Interviewer: An arginine on a loop of the target, a cupin from Bacillaceae, meets this nanobody through a salt bridge, a hydrogen bond and side-chain packing.

The target sequence is: MKLLSFQVESGRLITDFGSDFVHQLVTRFEGEAAVSLVHLPPGGTIGMHEARVPQLMIVCCGSAEVCGSNSRFSSVKAGDAAFWTTGERHETISDEGMTALILESPVLKEQDFKL

The starting nanobody is: QVQLQESGGGLVQPGGSLRLSCAASGDTSGIHQVGWYRQAPGHQRELVAVKVGERYTAYTESVKGRFTISRDNARKMVYLQMNSLKPEDTAVYYCNAAPTFSFLLSPPKDDYWGQGTQVTVSS

Modelled complex:
């Protein structure tokens, strides 16, 4: 498991067109993907299982505890992400509840997420 | 509606090779992912190799460089070439097929499984 941050501090302020937003590139690639939202209620879980393909979970709101192959949980909050590789067993638990975007693609690589 | 049948298991010495075959029958037009899993006694079933579409393959770390998954769509066959076999490769090997790689779109209970073939690596 790799922990990633897409917090505002790692983004770039964009002022073109009279704008005032911070841009954070997540990734770009060519290939197929499944993109889903997952809504965990308070006390909800994504139970332990193997990743079939690389996957990135980006926390949109709320918080969770996540683990990978070492079975040690790490905290993630809105703007944080976790990346799991093919065959990696992983689990997510959320005490307060969480909404996350999950990107699954056979072509994702860890090095694709920071520019 | 998809049936999978493995073959090619057996007893082999350490360092030897085997080729597993998986014959698919029924309507395979919706199958986008194929794979091989294995289960040793007292262990959970684990992913060994996966093939998504025509181009993507991945392997569990313990078999990288030794095992190769391949697929013949015309013959409806999936293969696992196993080289440099070790005693820890001893397991029942299962052929797997799925509509998609995403368990969110097609949950694991909707996968197709073969009945398994025994691979035993010993002197």
């Amino acid at each position: 498991m790799k922990l990633l941050s897409f917090q505002v501090e790692s983004g770039r302020l964009i002022t073109d067109f009279g704008s005032d937003f911070v841009h954070q590139l997540v990734t770009r690639f060519e290939g197929e993907a499944a993109v889903s939202l997952v809504h965990l209620p308070p006390g909800g879980t994504i139970g332990m299982h193997e990743a079939r393909v690389p996957q990135l979970m980006i926390v949109c709101c709320g918080s969770a505890e996540v683990c990978g192959s070492n079975s040690r949980f790490s905290s993630v909050k809105a703007g944080d992400a976790a990346f799991w590789t093919t065959g990696e067993r992983h689990e997510t638990i959320s005490d307060e509840g969480m909404t996350a975007l999950i990107l699954e693609s056979p072509v994702l690589k860890e090095q694709d997420f920071k520019l | 509606q998809v049936q999978l049948q493995e073959s090619g298991g057996g007893l082999v010495q350490p360092g030897g090779s085997l080729r597993l075959s998986c014959a698919a029958s029924g309507d395979t037009s919706g199958i986008h992912q194929v794979g091989w899993y294995r289960q040793a006694p007292g262990h959970q079933r684990e992913l060994v190799a996966v093939k998504v579409g025509e181009r993507y393959t991945a392997y569990t770390e313990s078999v990288k460089g030794r095992f190769t998954i391949s697929r013949d769509n015309a013959r409806k066959m999936v293969y696992l070439q196993m080289n440099s076999l070790k005693p820890e490769d001893t397991a029942v090997y299962y052929c797997n097929a799925a509509p998609t790689f995403s368990f969110l779109l097609s949950p694991p209970k909707d996968d197709y499984w073969g009945q398994g073939t025994q691979v035993t690596v010993s002197s």

What surrounds that arginine?

Designer: Numbering sequentially along each chain, with no antibody scheme, it is target R52. The site also includes the target's acidic E32 and E104, nonpolar A34 and V53, and loop residues T86 and P106. All structures here are computed, and every outcome comes from comparing predicted interfaces, with nothing measured. Each trial mutates the incumbent, the best design so far.

Interviewer: Binder F101, in CDR3, lies against target E32, A33, A34, V53 and E104. Where does F101L stand relative to the incumbent?

Designer: Far behind in predicted binding. The variant has no reliable placement on the target. Leucine is hydrophobic too, but probably cannot cover the surface that the flat ring does.

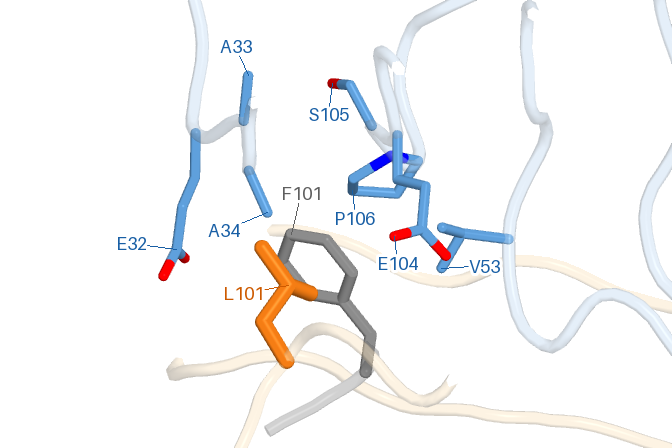
F101L, with the old side chain in gray, the new in orange, and target residues including E32, A34, V53 and E104 in blue. The close-ups each come from a single predicted structure, whose polar contacts are dashed; some don't hold up in repeat predictions, and the text doesn't count them.

Interviewer: Binder A58, in CDR2, rests on target T86. How does binding shift, if at all, with A58M?

Designer: The prediction shifts sharply downward, and the pose becomes uncertain. There may be too little room beside T86 for methionine.

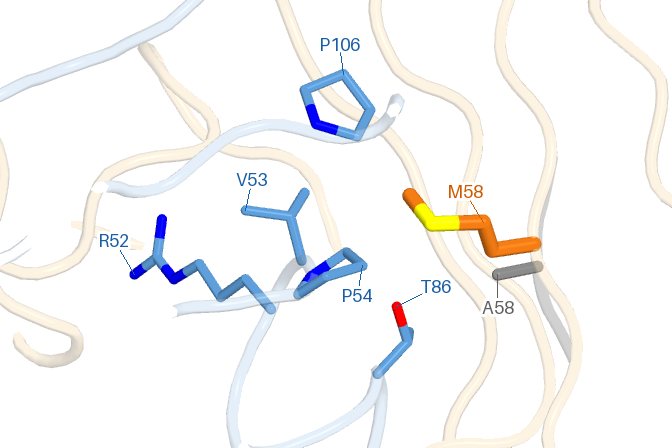
A58M with target P54, T86 and P106.

Interviewer: Binder D111, in CDR3, makes the salt bridge to target R52. What is D111Y likely to do to binding?

Designer: Diminish it, according to the prediction. Tyrosine hydrogen-bonds to R52 and lies against it, but a neutral ring apparently cannot replace the charge pairing.

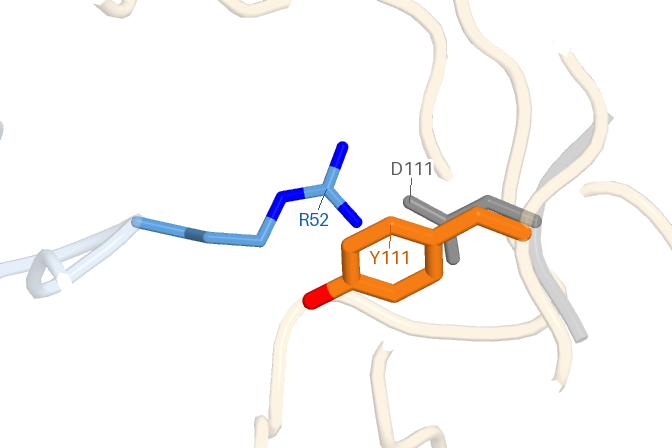
D111Y with target R52.

Interviewer: Binder S106, in CDR3, has no lasting contact with the target. Does S106D make a stronger partner?

Designer: No, a far weaker one is predicted, without a dependable pose. The contacts do not explain this, though an added charge might disturb the loop's shape.

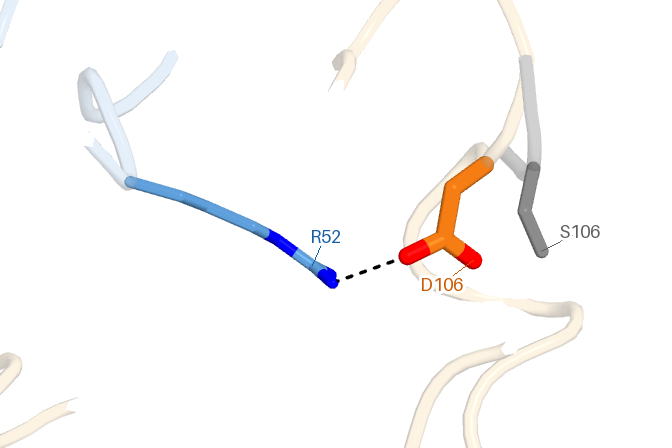
S106D with target R52.

Interviewer: Binder F101 covers the patch around target A34 and V53. Where does F101E stand?

Designer: Far behind the incumbent, as modelled, with no settled arrangement. Glutamate gives up the ring's nonpolar surface and is probably repelled by target E32 and E104.

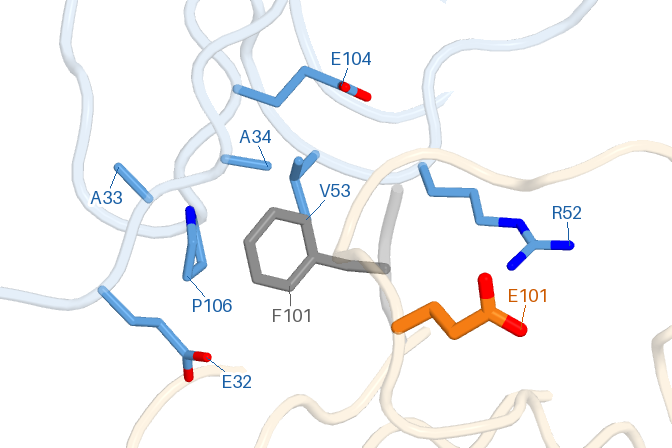
F101E laid onto the earlier design's pose, with target E32, A34, V53 and E104.

Interviewer: Binder T100, in CDR3, has a backbone hydrogen bond to target R52. Does T100E shift binding?

Designer: Steeply downward in the prediction, and no trustworthy complex emerges. A backbone bond needs no particular side chain, so perhaps the branched threonine helps shape the loop that presents it.

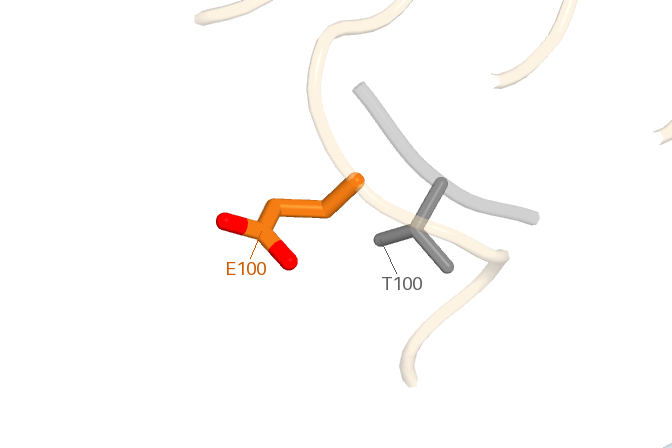
T100E, with no target residue near enough to draw.

Interviewer: D111E lengthens the binder acid that pairs with target R52. What is the likely effect?

Designer: Much lower predicted binding, with the nanobody's position left in doubt. The charge is unchanged, which suggests that reach matters too.

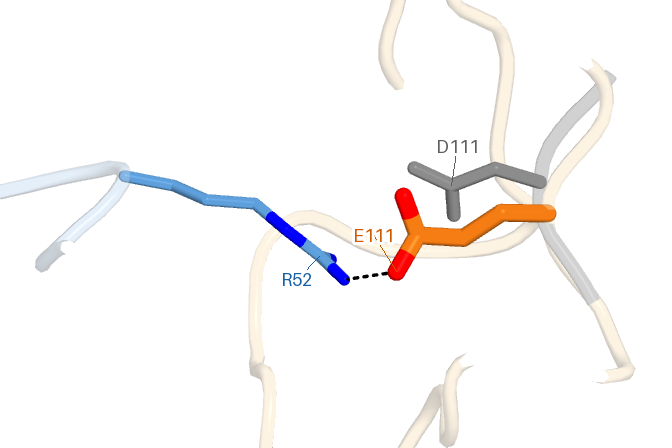
D111E with target R52.

Interviewer: Binder V50, in CDR2, only grazes target R52. Does V50D give the target a stronger partner?

Designer: No, the expected partner is far weaker and cannot be placed reliably. An acid near arginine looks attractive, but partly burying it may cost more than any pairing returns.

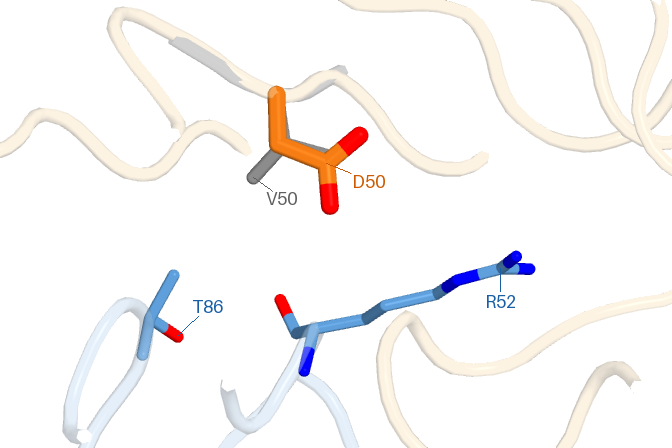
V50D laid onto the earlier design's pose, with target R52 and T86.

Interviewer: Binder L105, in CDR3, just brushes target A34. Where does L105T stand?

Designer: Far behind in computed binding, with no clear pose. So faint a contact hardly explains the loss. The leucine might support the loop's own packing.

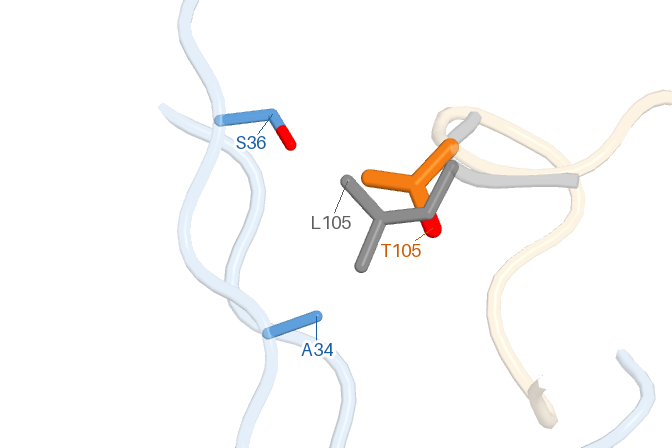
L105T with target A34 and S36.

Interviewer: A58S adds a hydroxyl to the binder alanine resting on target T86. How does binding shift, if at all?

Designer: It shifts upward in the prediction, and A58S joins the incumbent. Serine still sits against T86 and now hydrogen-bonds to it. It seems small enough to fit where methionine does not, while offering threonine a polar partner.

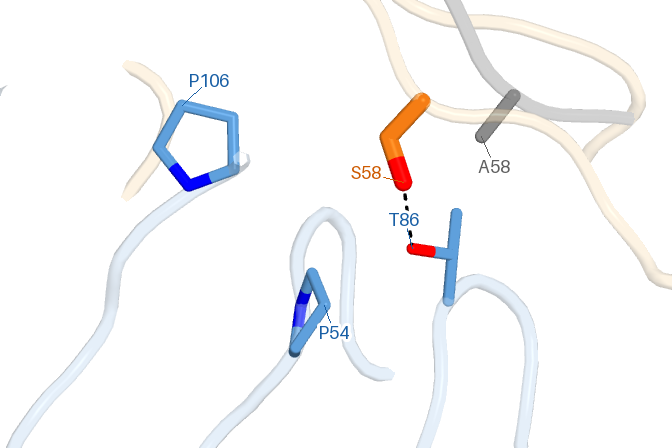
A58S with target P54, T86 and P106.

Interviewer: With S58 in place, binder F101 still covers target E32, A33, A34, V53 and E104. What is F101L likely to do here?

Designer: Greatly diminish predicted binding. Leucine keeps E32, A34 and E104 but loses A33 and V53. Binder S106 gains a backbone hydrogen bond to target R52, apparently too little to offset the reduced coverage.

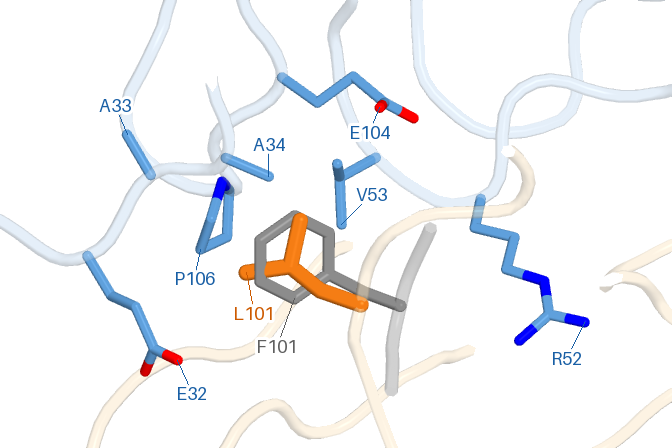
F101L with target E32, A33, A34, V53 and E104.

Interviewer: D111K reverses the binder's charge at the salt bridge to target R52. Is that a stronger partner?

Designer: No, a much weaker one as computed, lacking a credible pose. Lysine and arginine are both positive and presumably repel.

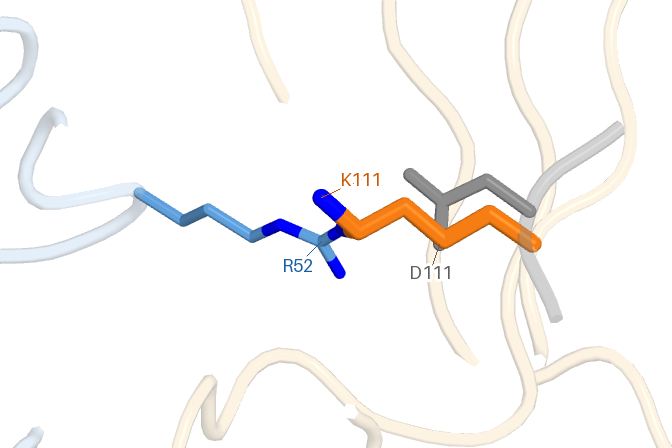
D111K with target R52.

Interviewer: At that same bridge to target R52, where does D111E stand now that the binder carries S58?

Designer: Behind the incumbent in the prediction. The salt bridge survives, and target R89 gains packing from binder Q44 and a backbone hydrogen bond from binder R45. However, binder F103 loses contact with R52. The longer acid may unsettle the packing around the arginine.

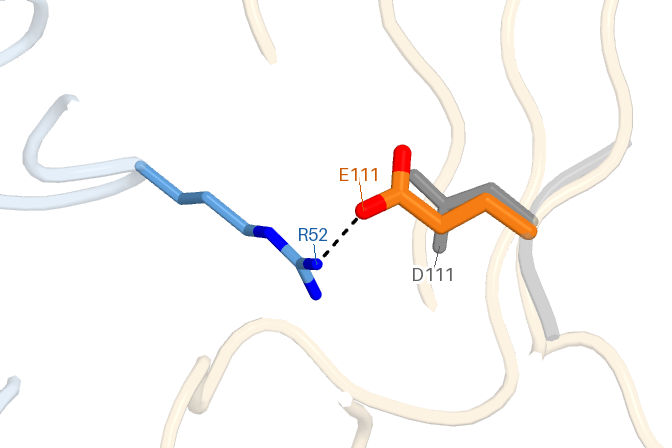
D111E beside target R52.

Interviewer: Binder Y59, in CDR2, makes only glancing contact with target T86. Does Y59P shift binding?

Designer: Upward, as modelled, so Y59P is carried forward with A58S. Proline itself still only skims T86, but binder T60, in the framework, now settles against it. Proline restricts the backbone and may thereby position its neighbour.

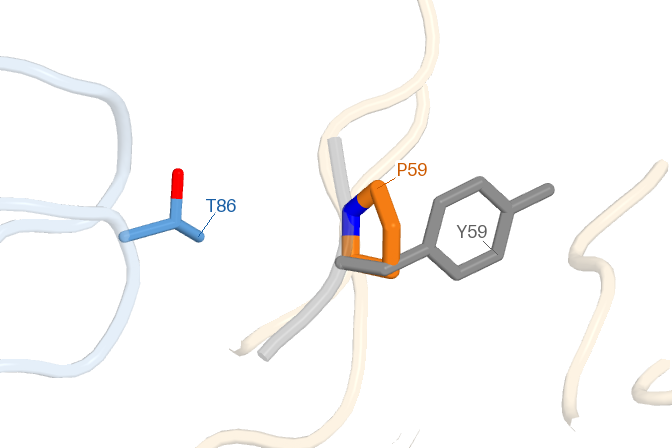
Y59P with target T86.

Interviewer: In this incumbent, binder Q33, in CDR1, lies against target R52 and hydrogen-bonds to it. What is Q33V likely to do?

Designer: Enhance predicted binding, and it is kept. Valine loses the hydrogen bond and scarcely reaches R52, so the contacts do not account for the gain. A compact, branched residue might steady the nanobody locally.

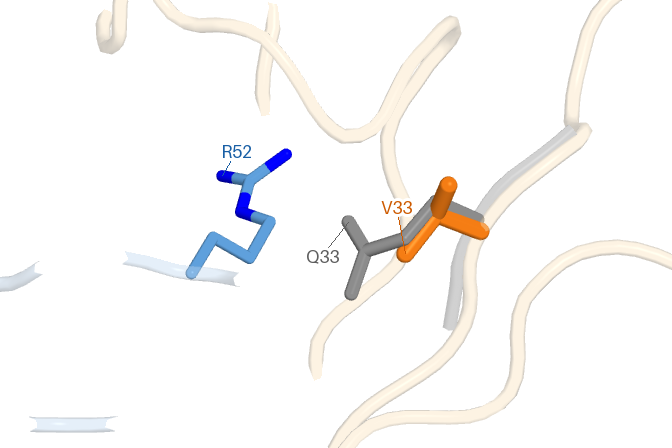
Q33V with target R52.

Interviewer: F101G removes the binder ring from the patch around target A34, V53 and E104. Does that yield a stronger partner?

Designer: No, a far weaker one is predicted. Glycine holds no consistent contact. Binder T100 and F103 lose their contacts with target R52, and binder S102 trades its hydrogen bond to target E104 for a backbone bond to R52. Binder F103 now meets target A34, and binder Y56 meets target E32. The loop appears to rearrange without its anchor.

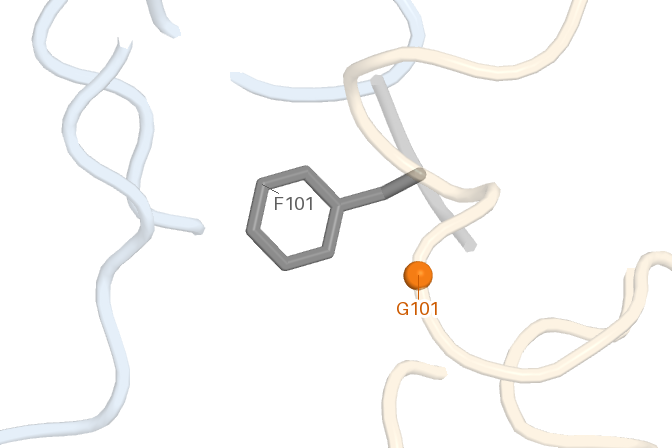
F101G, with the old binder laid onto the new pose and no target residue near enough to draw.

Interviewer: Binder V50 now sits against target R52. Where does V50Q stand?

Designer: Far behind in expected binding. Glutamine keeps that contact and hydrogen-bonds to the R52 backbone, while binder F101 gains target P106. But binder L47 comes away from target R52 and G87, and binder Y56 from target G31. As with aspartate, a polar group seems ill suited to this spot, and the new bond may come at its neighbours' expense.

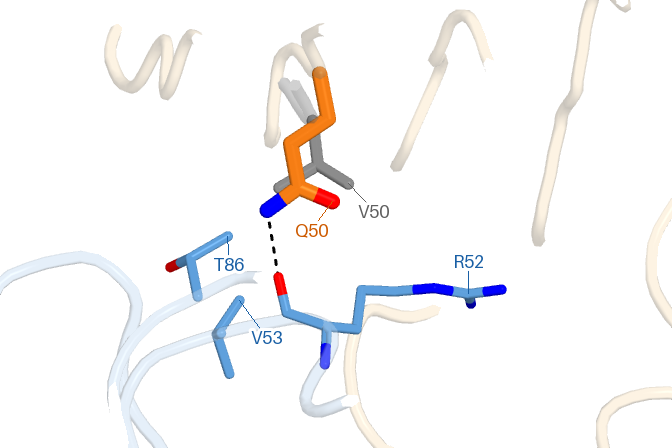
V50Q with target R52, V53 and T86.

Interviewer: With V33, S58 and P59 in the binder, F101 still spans target E32, A33, A34, V53 and E104. How does F101L shift binding, if at all?

Designer: Downward in the prediction. Leucine retains E32, V53 and E104 but misses both alanines. Binder Y56 gains contact with target E32, and binder F103 with target H49. Again, leucine seems able to cover only part of the patch.

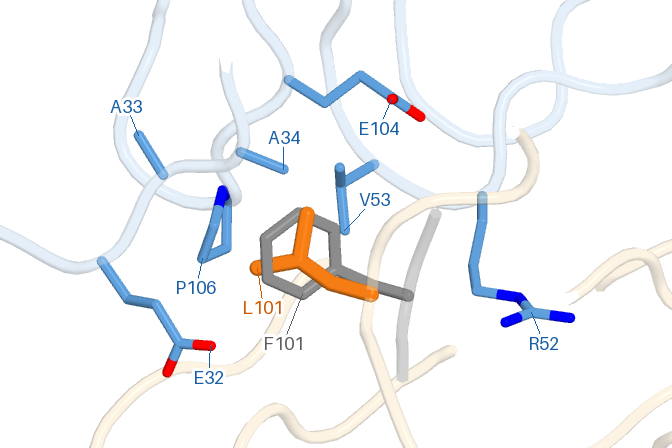
F101L with target E32, A33, A34, V53 and E104.

Interviewer: Which design comes out best overall?

Designer: The one carrying Q33V, A58S and Y59P. It is predicted to bind far better than the starting nanobody, and its interface is modelled with confidence.

Its sequence is: QVQLQESGGGLVQPGGSLRLSCAASGDTSGIHVVGWYRQAPGHQRELVAVKVGERYTSPTESVKGRFTISRDNARKMVYLQMNSLKPEDTAVYYCNAAPTFSFLLSPPKDDYWGQGTQVTVSS

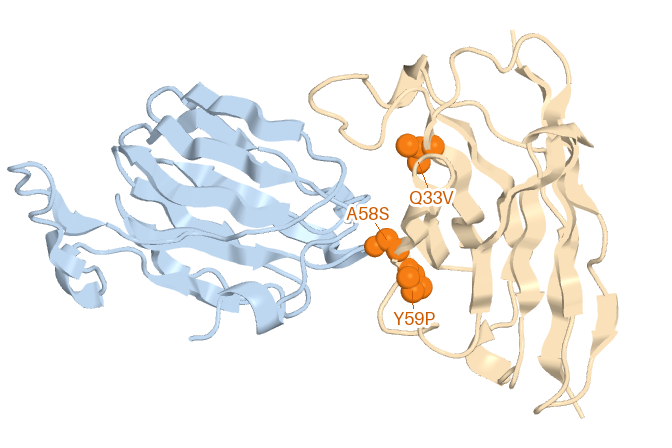
The whole final complex, with the target in pale blue, the binder in pale orange, and the side chains changed by Q33V, A58S and Y59P as orange spheres.

Interviewer: What does this target want from a binder?

Designer: The predictions favor a broad aromatic side chain at binder 101, where phenylalanine spans target E32 to A34, V53 and E104. They also favor a short acid at binder 111 for target R52, with binder L47, V50 and F103 packed around that arginine and T100 making a backbone bond to it. Near target T86, they prefer a small hydrogen-bonding serine at binder 58, followed by proline. At binder 33, valine outdoes glutamine despite touching less.

Other contacts appear in the final model but are untested by mutation. Binder H32 and S102 hydrogen-bond to target E32 and E104 respectively, binder V52 and Y56 lie on target P106, binder L104 meets target V38 and I102, and binder Q44 and R45 engage target R89.

On the binder, the predictions argue against shrinking or charging 101, lengthening the acid or removing the negative charge at 111, adding bulk at 58, and making 50 or 105 polar. They also disfavor new acids at 50, 100 and 106, however inviting the target's arginine looks.